Q: The target is a DUF3135 domain-containing protein from Pseudomonas: MSKLPRFEPILKDEMRALWVKHQDPDIRRLLLEVEHSRRVLAEVHDNFEAIHAGWREKVGGGSVAIHQMKTLLANEWNMGRYEKKGR

The starting binder is a nanobody, numbered sequentially along its chain: EVQLVESGGGVVQPGGSLRLSCAASGFTFKIKAMYWYRQAAGIERELIASITSHGYTAYVDSVKGRFTISRDNSENTMYLQMNSLRAEDTGLYYCASDPTEDTFGPIMKFYWGQGTLVTVSS

A: All structures and binding outcomes here are predictions from modelled complexes, not measurements.

Q: What is the expected affinity change for the binder mutation F104L?

A: A large decrease. F104, in CDR3, lies against the target's helical residues M15, R16, W19, L31, L32 and E35. With leucine, the binder cannot be placed reliably. The smaller side chain may cover this largely hydrophobic patch less well. The starting design remains the template, the best design so far.

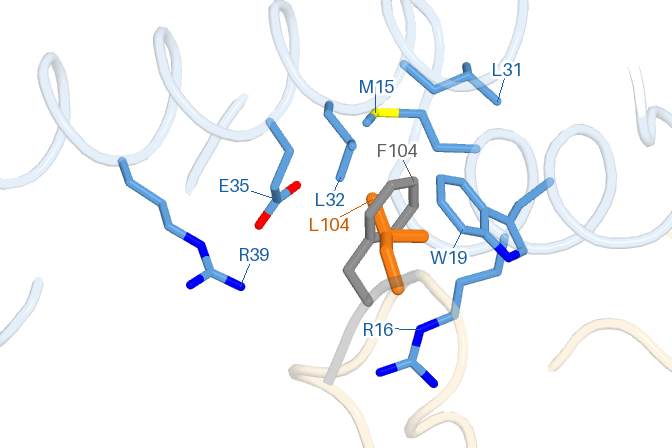
F104L beside target M15, R16, W19, L31, L32 and E35, with the old side chain gray, the new one orange and target residues blue. The close-ups each come from a single predicted structure, whose polar contacts are dashed; the description keeps to bonds found in a majority of the models.

Q: Tell me whether A33N with D102F leaves binding better or worse than the template's.

A: Far worse, by prediction. A33 in CDR1 only grazes target D13 and A17, while D102 in CDR3 makes a backbone hydrogen bond to target R39. The double mutant has no dependable modelled position, and neither mutation can be singled out.

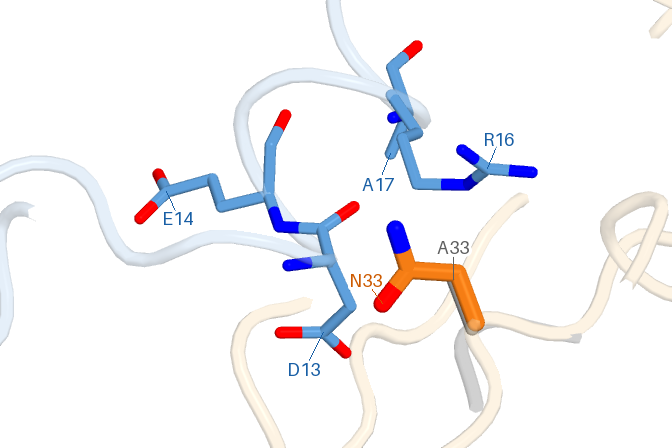
A33N, laid onto the earlier design's pose, near target D13, E14, R16 and A17.

Q: I'm worried F104I with F110L might wreck binding. Should I be?

A: Yes, binding is predicted to worsen greatly. CDR3 gives up two aromatic rings, F104 on the patch around target W19 and F110 against target V20, and no convincing complex emerges. Lost hydrophobic surface is a plausible cause, though each mutation's share is unknown.

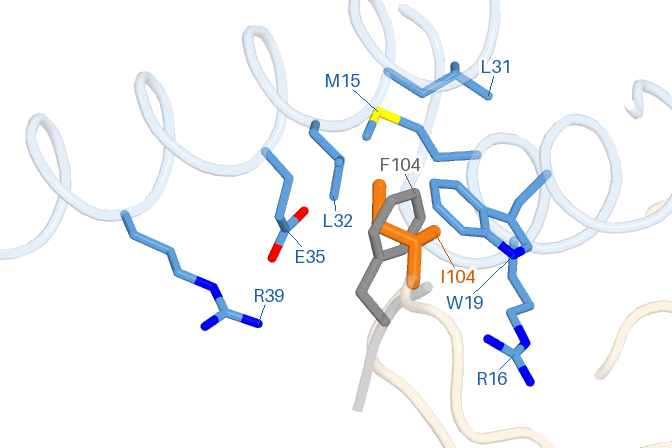
F104I among target M15, R16, W19, L31, L32 and E35.

Q: What affinity change is expected from H54R?

A: An increase. H54 in CDR2 rests against target L11. Arginine keeps that contact, adds salt bridges to target E8 and E14, and hydrogen-bonds to the backbone of target P9. Its length and positive charge seem to suit this acidic patch. Binder Y56 also gains contacts with those glutamates, and binder A33 a backbone hydrogen bond to target D13. This design becomes the template.

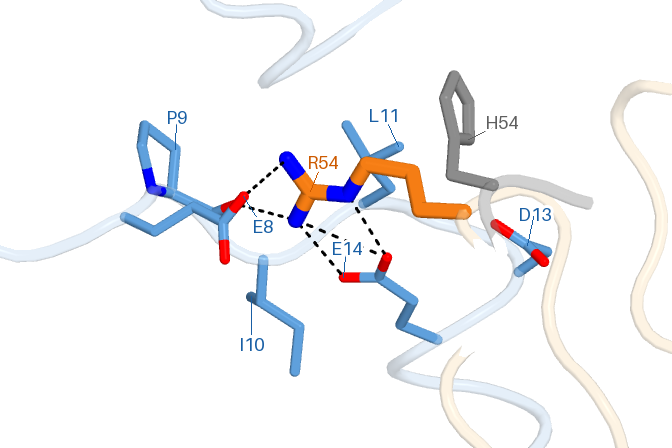
H54R with target E8, P9, L11 and E14.

Q: Does T100D leave binding better or worse than the template's?

A: Better, in the prediction, so it is carried forward. Both residues make a backbone hydrogen bond from CDR3 to target R16. Nearby, binder D98 now nestles against R16, and binder E101 trades a backbone hydrogen bond to target K12 for packing. Extra negative charge near these basic residues may help, although D100 shows no salt bridge of its own.

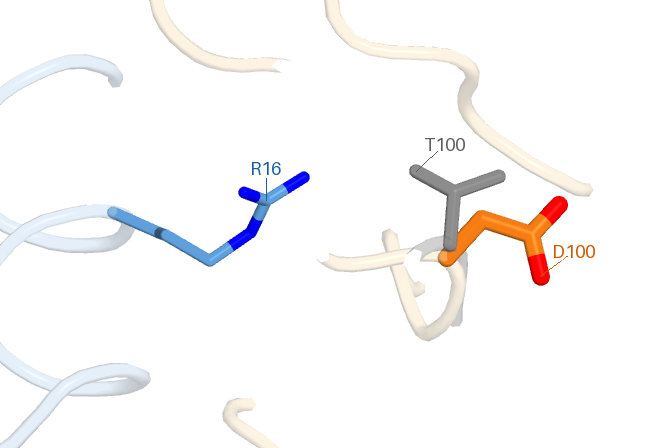
T100D beside target R16.

Q: Should I worry that Y35R might wreck binding?

A: Yes, predicted binding is far weaker. Y35 in CDR1 covers target A17 and V20. Arginine instead forms a salt bridge with target D13, comes close to the like charge of target R16, and the binder sits differently. The new salt bridge apparently cannot offset that repulsion and the lost nonpolar contact.

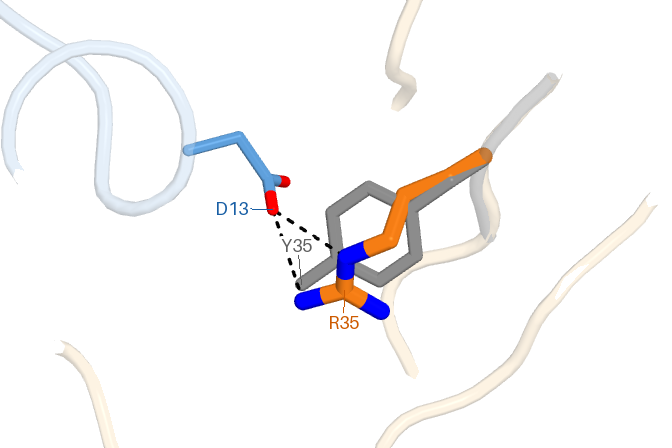
Y35R near target D13, with the old binder laid onto the new pose.

Q: What is the expected affinity change for D98Y?

A: A large decrease. D98 in CDR3 lies against target R16 and forms a salt bridge with it. Tyrosine leaves R16 for target V20, while binder L47 loses touch with V20 and binder A58 with target K21. Losing contact with R16, together with those shifts, may explain the drop.

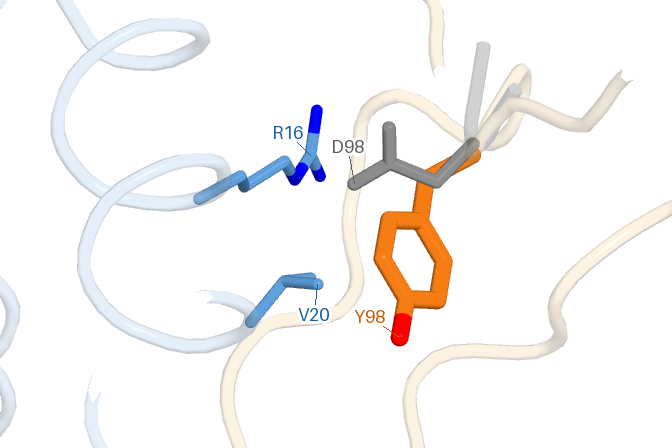
D98Y with target R16 and V20.

Q: Is binding better or worse with D98P?

A: Far worse, as modelled, with no trustworthy placement of the binder. Proline cannot reproduce aspartate's salt bridge to target R16, and its constrained backbone could also distort CDR3.

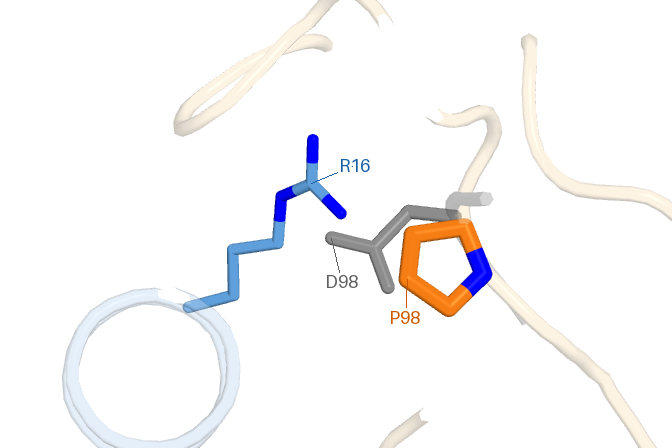
D98P beside target R16.

Q: I'm worried about F104L on the current template. Should I be?

A: Yes, binding is predicted to worsen. Leucine still meets target R16, W19, L31 and E35, but misses M15 and L32, which phenylalanine reaches. Target W19 also loses its contact with binder P106, though it gains a backbone hydrogen bond from binder G105. Leucine seems to fill the site less completely.

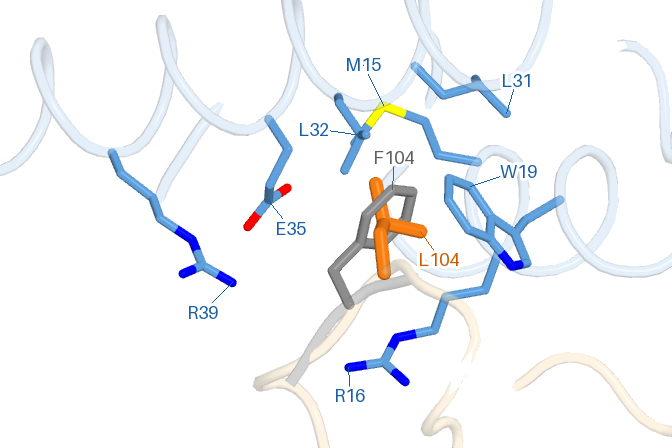
F104L among target M15, R16, W19, L31, L32 and E35.

Q: What should M108G do to predicted affinity?

A: Lower it sharply. M108 in CDR3 lies along target R16 and W19, whereas glycine makes no lasting contact. A few contacts appear elsewhere, but binder R54 loses its packing against target E8, and binder Y56 its hydrogen bond there. Removing the side chain probably leaves a gap and loosens the loop.

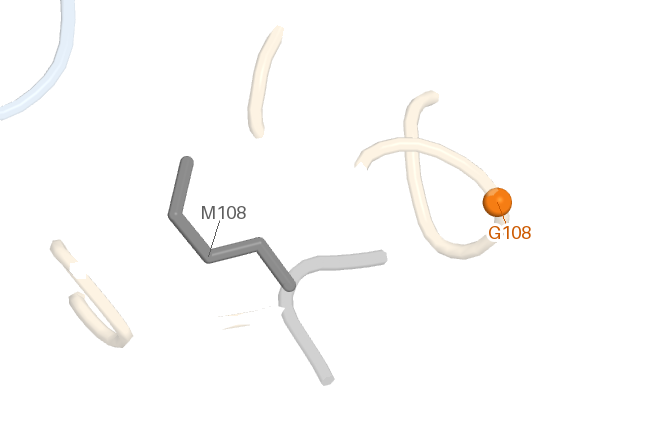
M108G, with the old binder laid onto the new pose and no target residue close enough to draw.

Q: Tell me whether F104I alone binds better or worse than the template.

A: Worse, by prediction. Isoleucine keeps most of phenylalanine's partners, but loses target L31 and picks up target K12. Binder D100 also loses its backbone hydrogen bond to target R16. As with leucine, hydrophobicity alone seems insufficient, suggesting that the broad, flat ring matters.

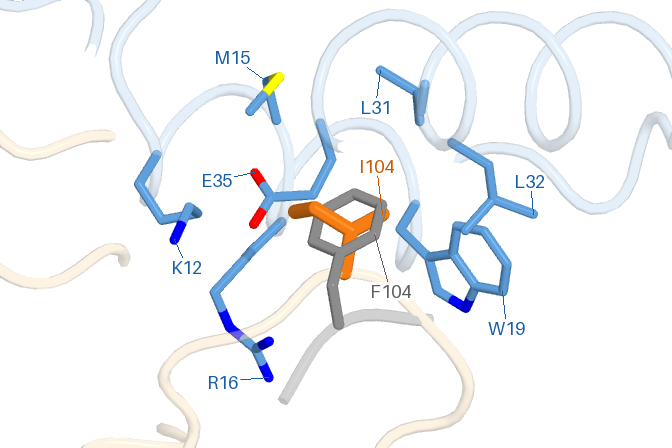
F104I among target K12, M15, R16, W19, L31, L32 and E35.

Q: Could I31T with A58Y wreck binding?

A: No, the pair is predicted to enhance it, and both join the template. In CDR1, threonine only brushes target D13, as isoleucine does. In CDR2, tyrosine meets target K21, as alanine does. A ring could offer more surface to the lysine's hydrocarbon stem, but the partners are unchanged and neither mutation is tested alone, so the credit stays with the pair.

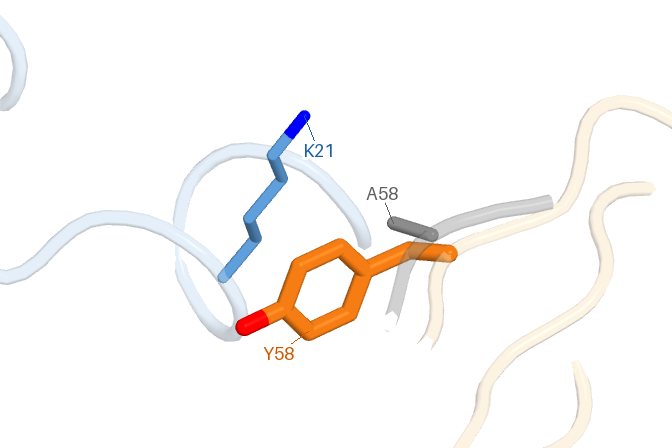
A58Y beside target K21.

Q: What is the expected affinity change for D98E?

A: None to speak of, so the template keeps D98. Glutamate preserves the salt bridge, backbone hydrogen bond and packing that aspartate has with target R16. Binder E101 loses its contact with that arginine, but the longer acid appears to be accommodated.

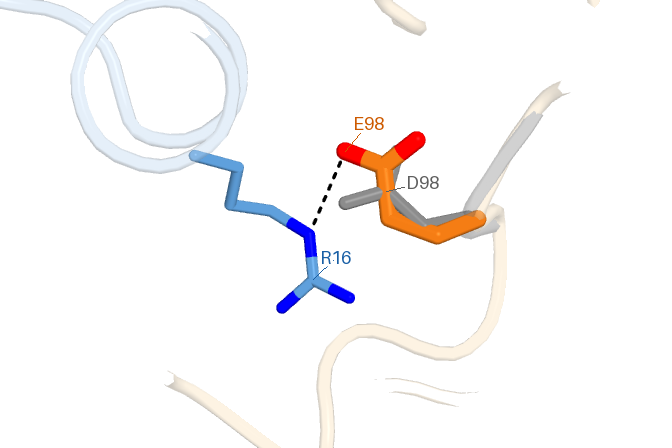
D98E beside target R16.

Q: Does G105V leave binding better or worse?

A: Worse, as modelled. G105 in CDR3 scarcely reaches target W19, and valine makes fuller contact. However, binder D98 loses its packing and backbone hydrogen bond with target R16, and binder D102 its backbone hydrogen bond to target R39. Glycine may permit a loop shape that branched valine resists.

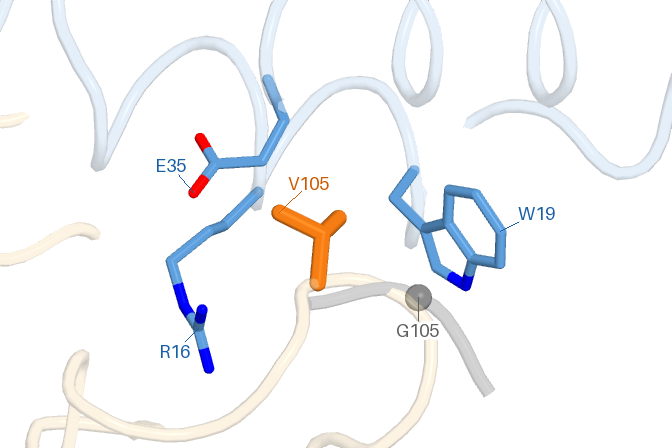
G105V near target R16, W19 and E35.

Q: With T31 and Y58 in the template, should I worry about F104L?

A: Yes, predicted binding falls again. Leucine reaches target L32 this time but still misses target M15, and binder D98 loses its backbone hydrogen bond to target R16. The gains elsewhere do not appear to remove the preference for phenylalanine.

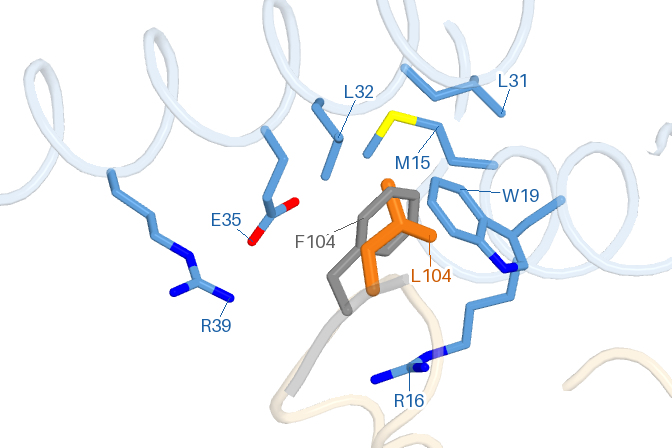
F104L with target M15, R16, W19, L31, L32 and E35.

Q: What affinity change is expected for K30S with D98F?

A: Hardly any, and the template stands. Position 30 in CDR1 has no persistent target contact with either residue. F98 gives up the salt bridge and backbone hydrogen bond to target R16, yet stays against it and also reaches target V20. Packing may therefore substitute for charge pairing. Tyrosine loses R16 altogether, but the different template and the added K30S make that comparison uncertain.

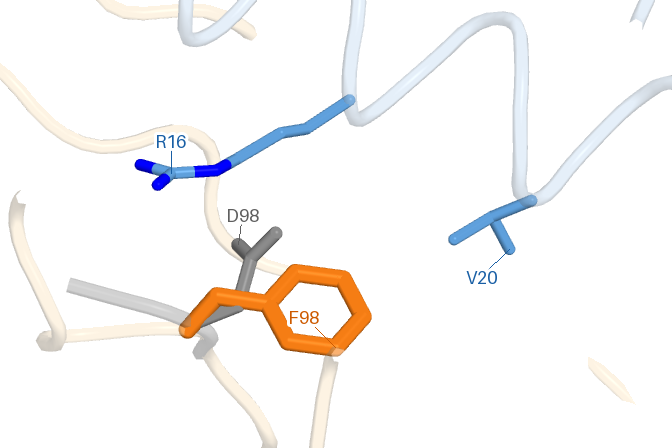
D98F with target R16 and V20.

Q: Is D102W with T103W better or worse than the template?

A: Worse, in the prediction. These CDR3 positions keep their backbone hydrogen bonds, 102 to target R39 and 103 to target R16, but neither tryptophan adds packing. Binder D98 and D100 meanwhile lose their backbone hydrogen bonds to R16. The combined bulk may displace the loop, and the two effects cannot be separated.

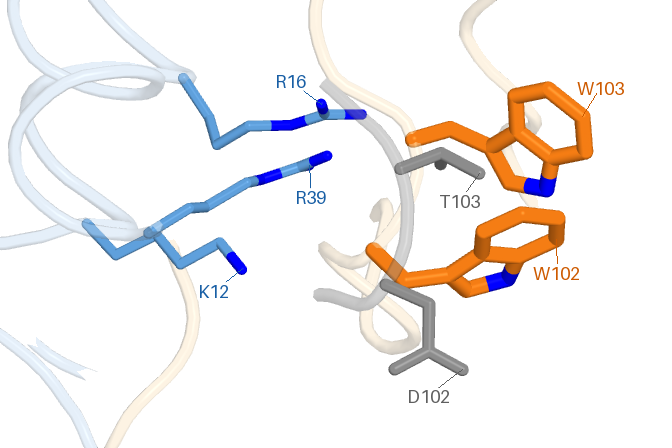
D102W and T103W near target K12, R16 and R39.

Q: I'm worried P106W might wreck binding. Should I be?

A: Yes, it is expected to weaken it. P106 in CDR3 touches target W19, while tryptophan spreads over target M15, R16, W19, L32 and E35. Yet binder D98 and D100 again lose their backbone hydrogen bonds to R16. Tryptophan may crowd the patch that binder F104 occupies, or the loop may miss proline's rigidity.

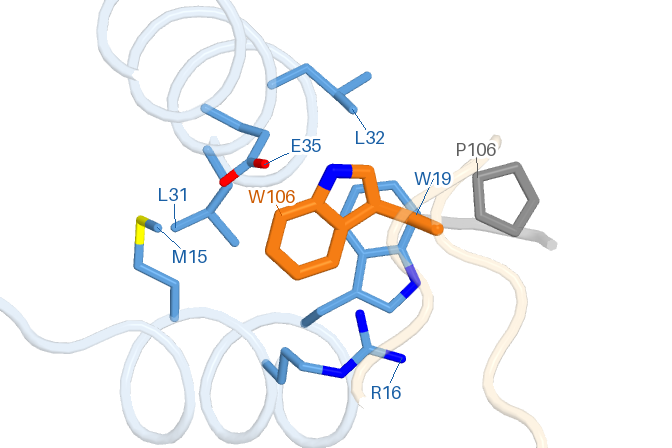
P106W among target M15, R16, W19, L31, L32 and E35.

Q: What is the expected affinity change for T103V?

A: None to speak of, so T103 stays. Valine has a similar shape and keeps the backbone hydrogen bond to target R16, which suggests that threonine's hydroxyl is dispensable in this template.

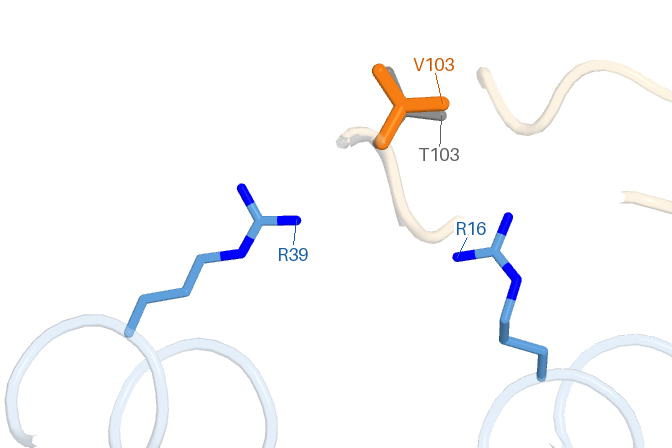
T103V near target R16 and R39.

Q: Which design is best overall?

A: The one carrying I31T, H54R, A58Y and T100D. It is predicted to bind far better than the start, with moderate confidence in the modelled interface.

Its sequence is: EVQLVESGGGVVQPGGSLRLSCAASGFTFKTKAMYWYRQAAGIERELIASITSRGYTYYVDSVKGRFTISRDNSENTMYLQMNSLRAEDTGLYYCASDPDEDTFGPIMKFYWGQGTLVTVSS

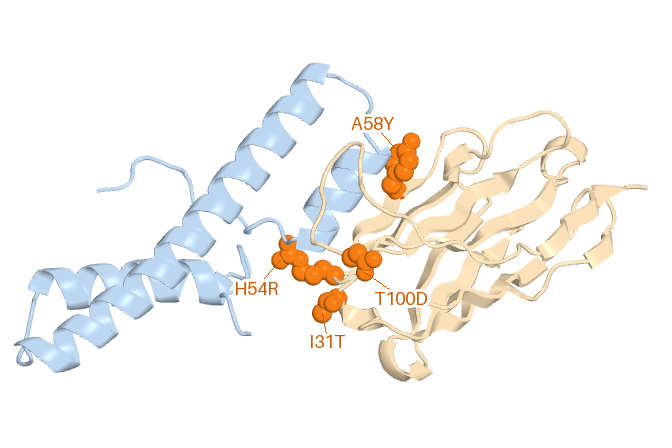
The whole final complex, with the target pale blue, the binder pale orange and the side chains that differ from the start as orange spheres.

Q: What does this target want from a binder?

A: The predictions favor a hydrophobic center: binder F104 on the patch around target M15, W19, L31 and L32, binder M108 against target R16 and W19, and binder Y35 over target A17 and V20. In CDR2, they favor arginine at 54 to pair with target E8 and E14. Tyrosine at 58, facing target K21, is favored together with threonine at 31.

They also favor a CDR3 that holds target R16 through backbone hydrogen bonds, with aspartate at 100 and a residue at 98 that stays against the arginine. Either acid serves at 98, as does phenylalanine alongside K30S, and 103 accepts threonine or valine.

They argue against leucine or isoleucine at 104, glycine at 108, arginine at 35, and proline or tyrosine at 98. Added bulk at 105, at 106, or at 102 and 103 together also fares worse, apparently because it loosens the loop's hold on target R16.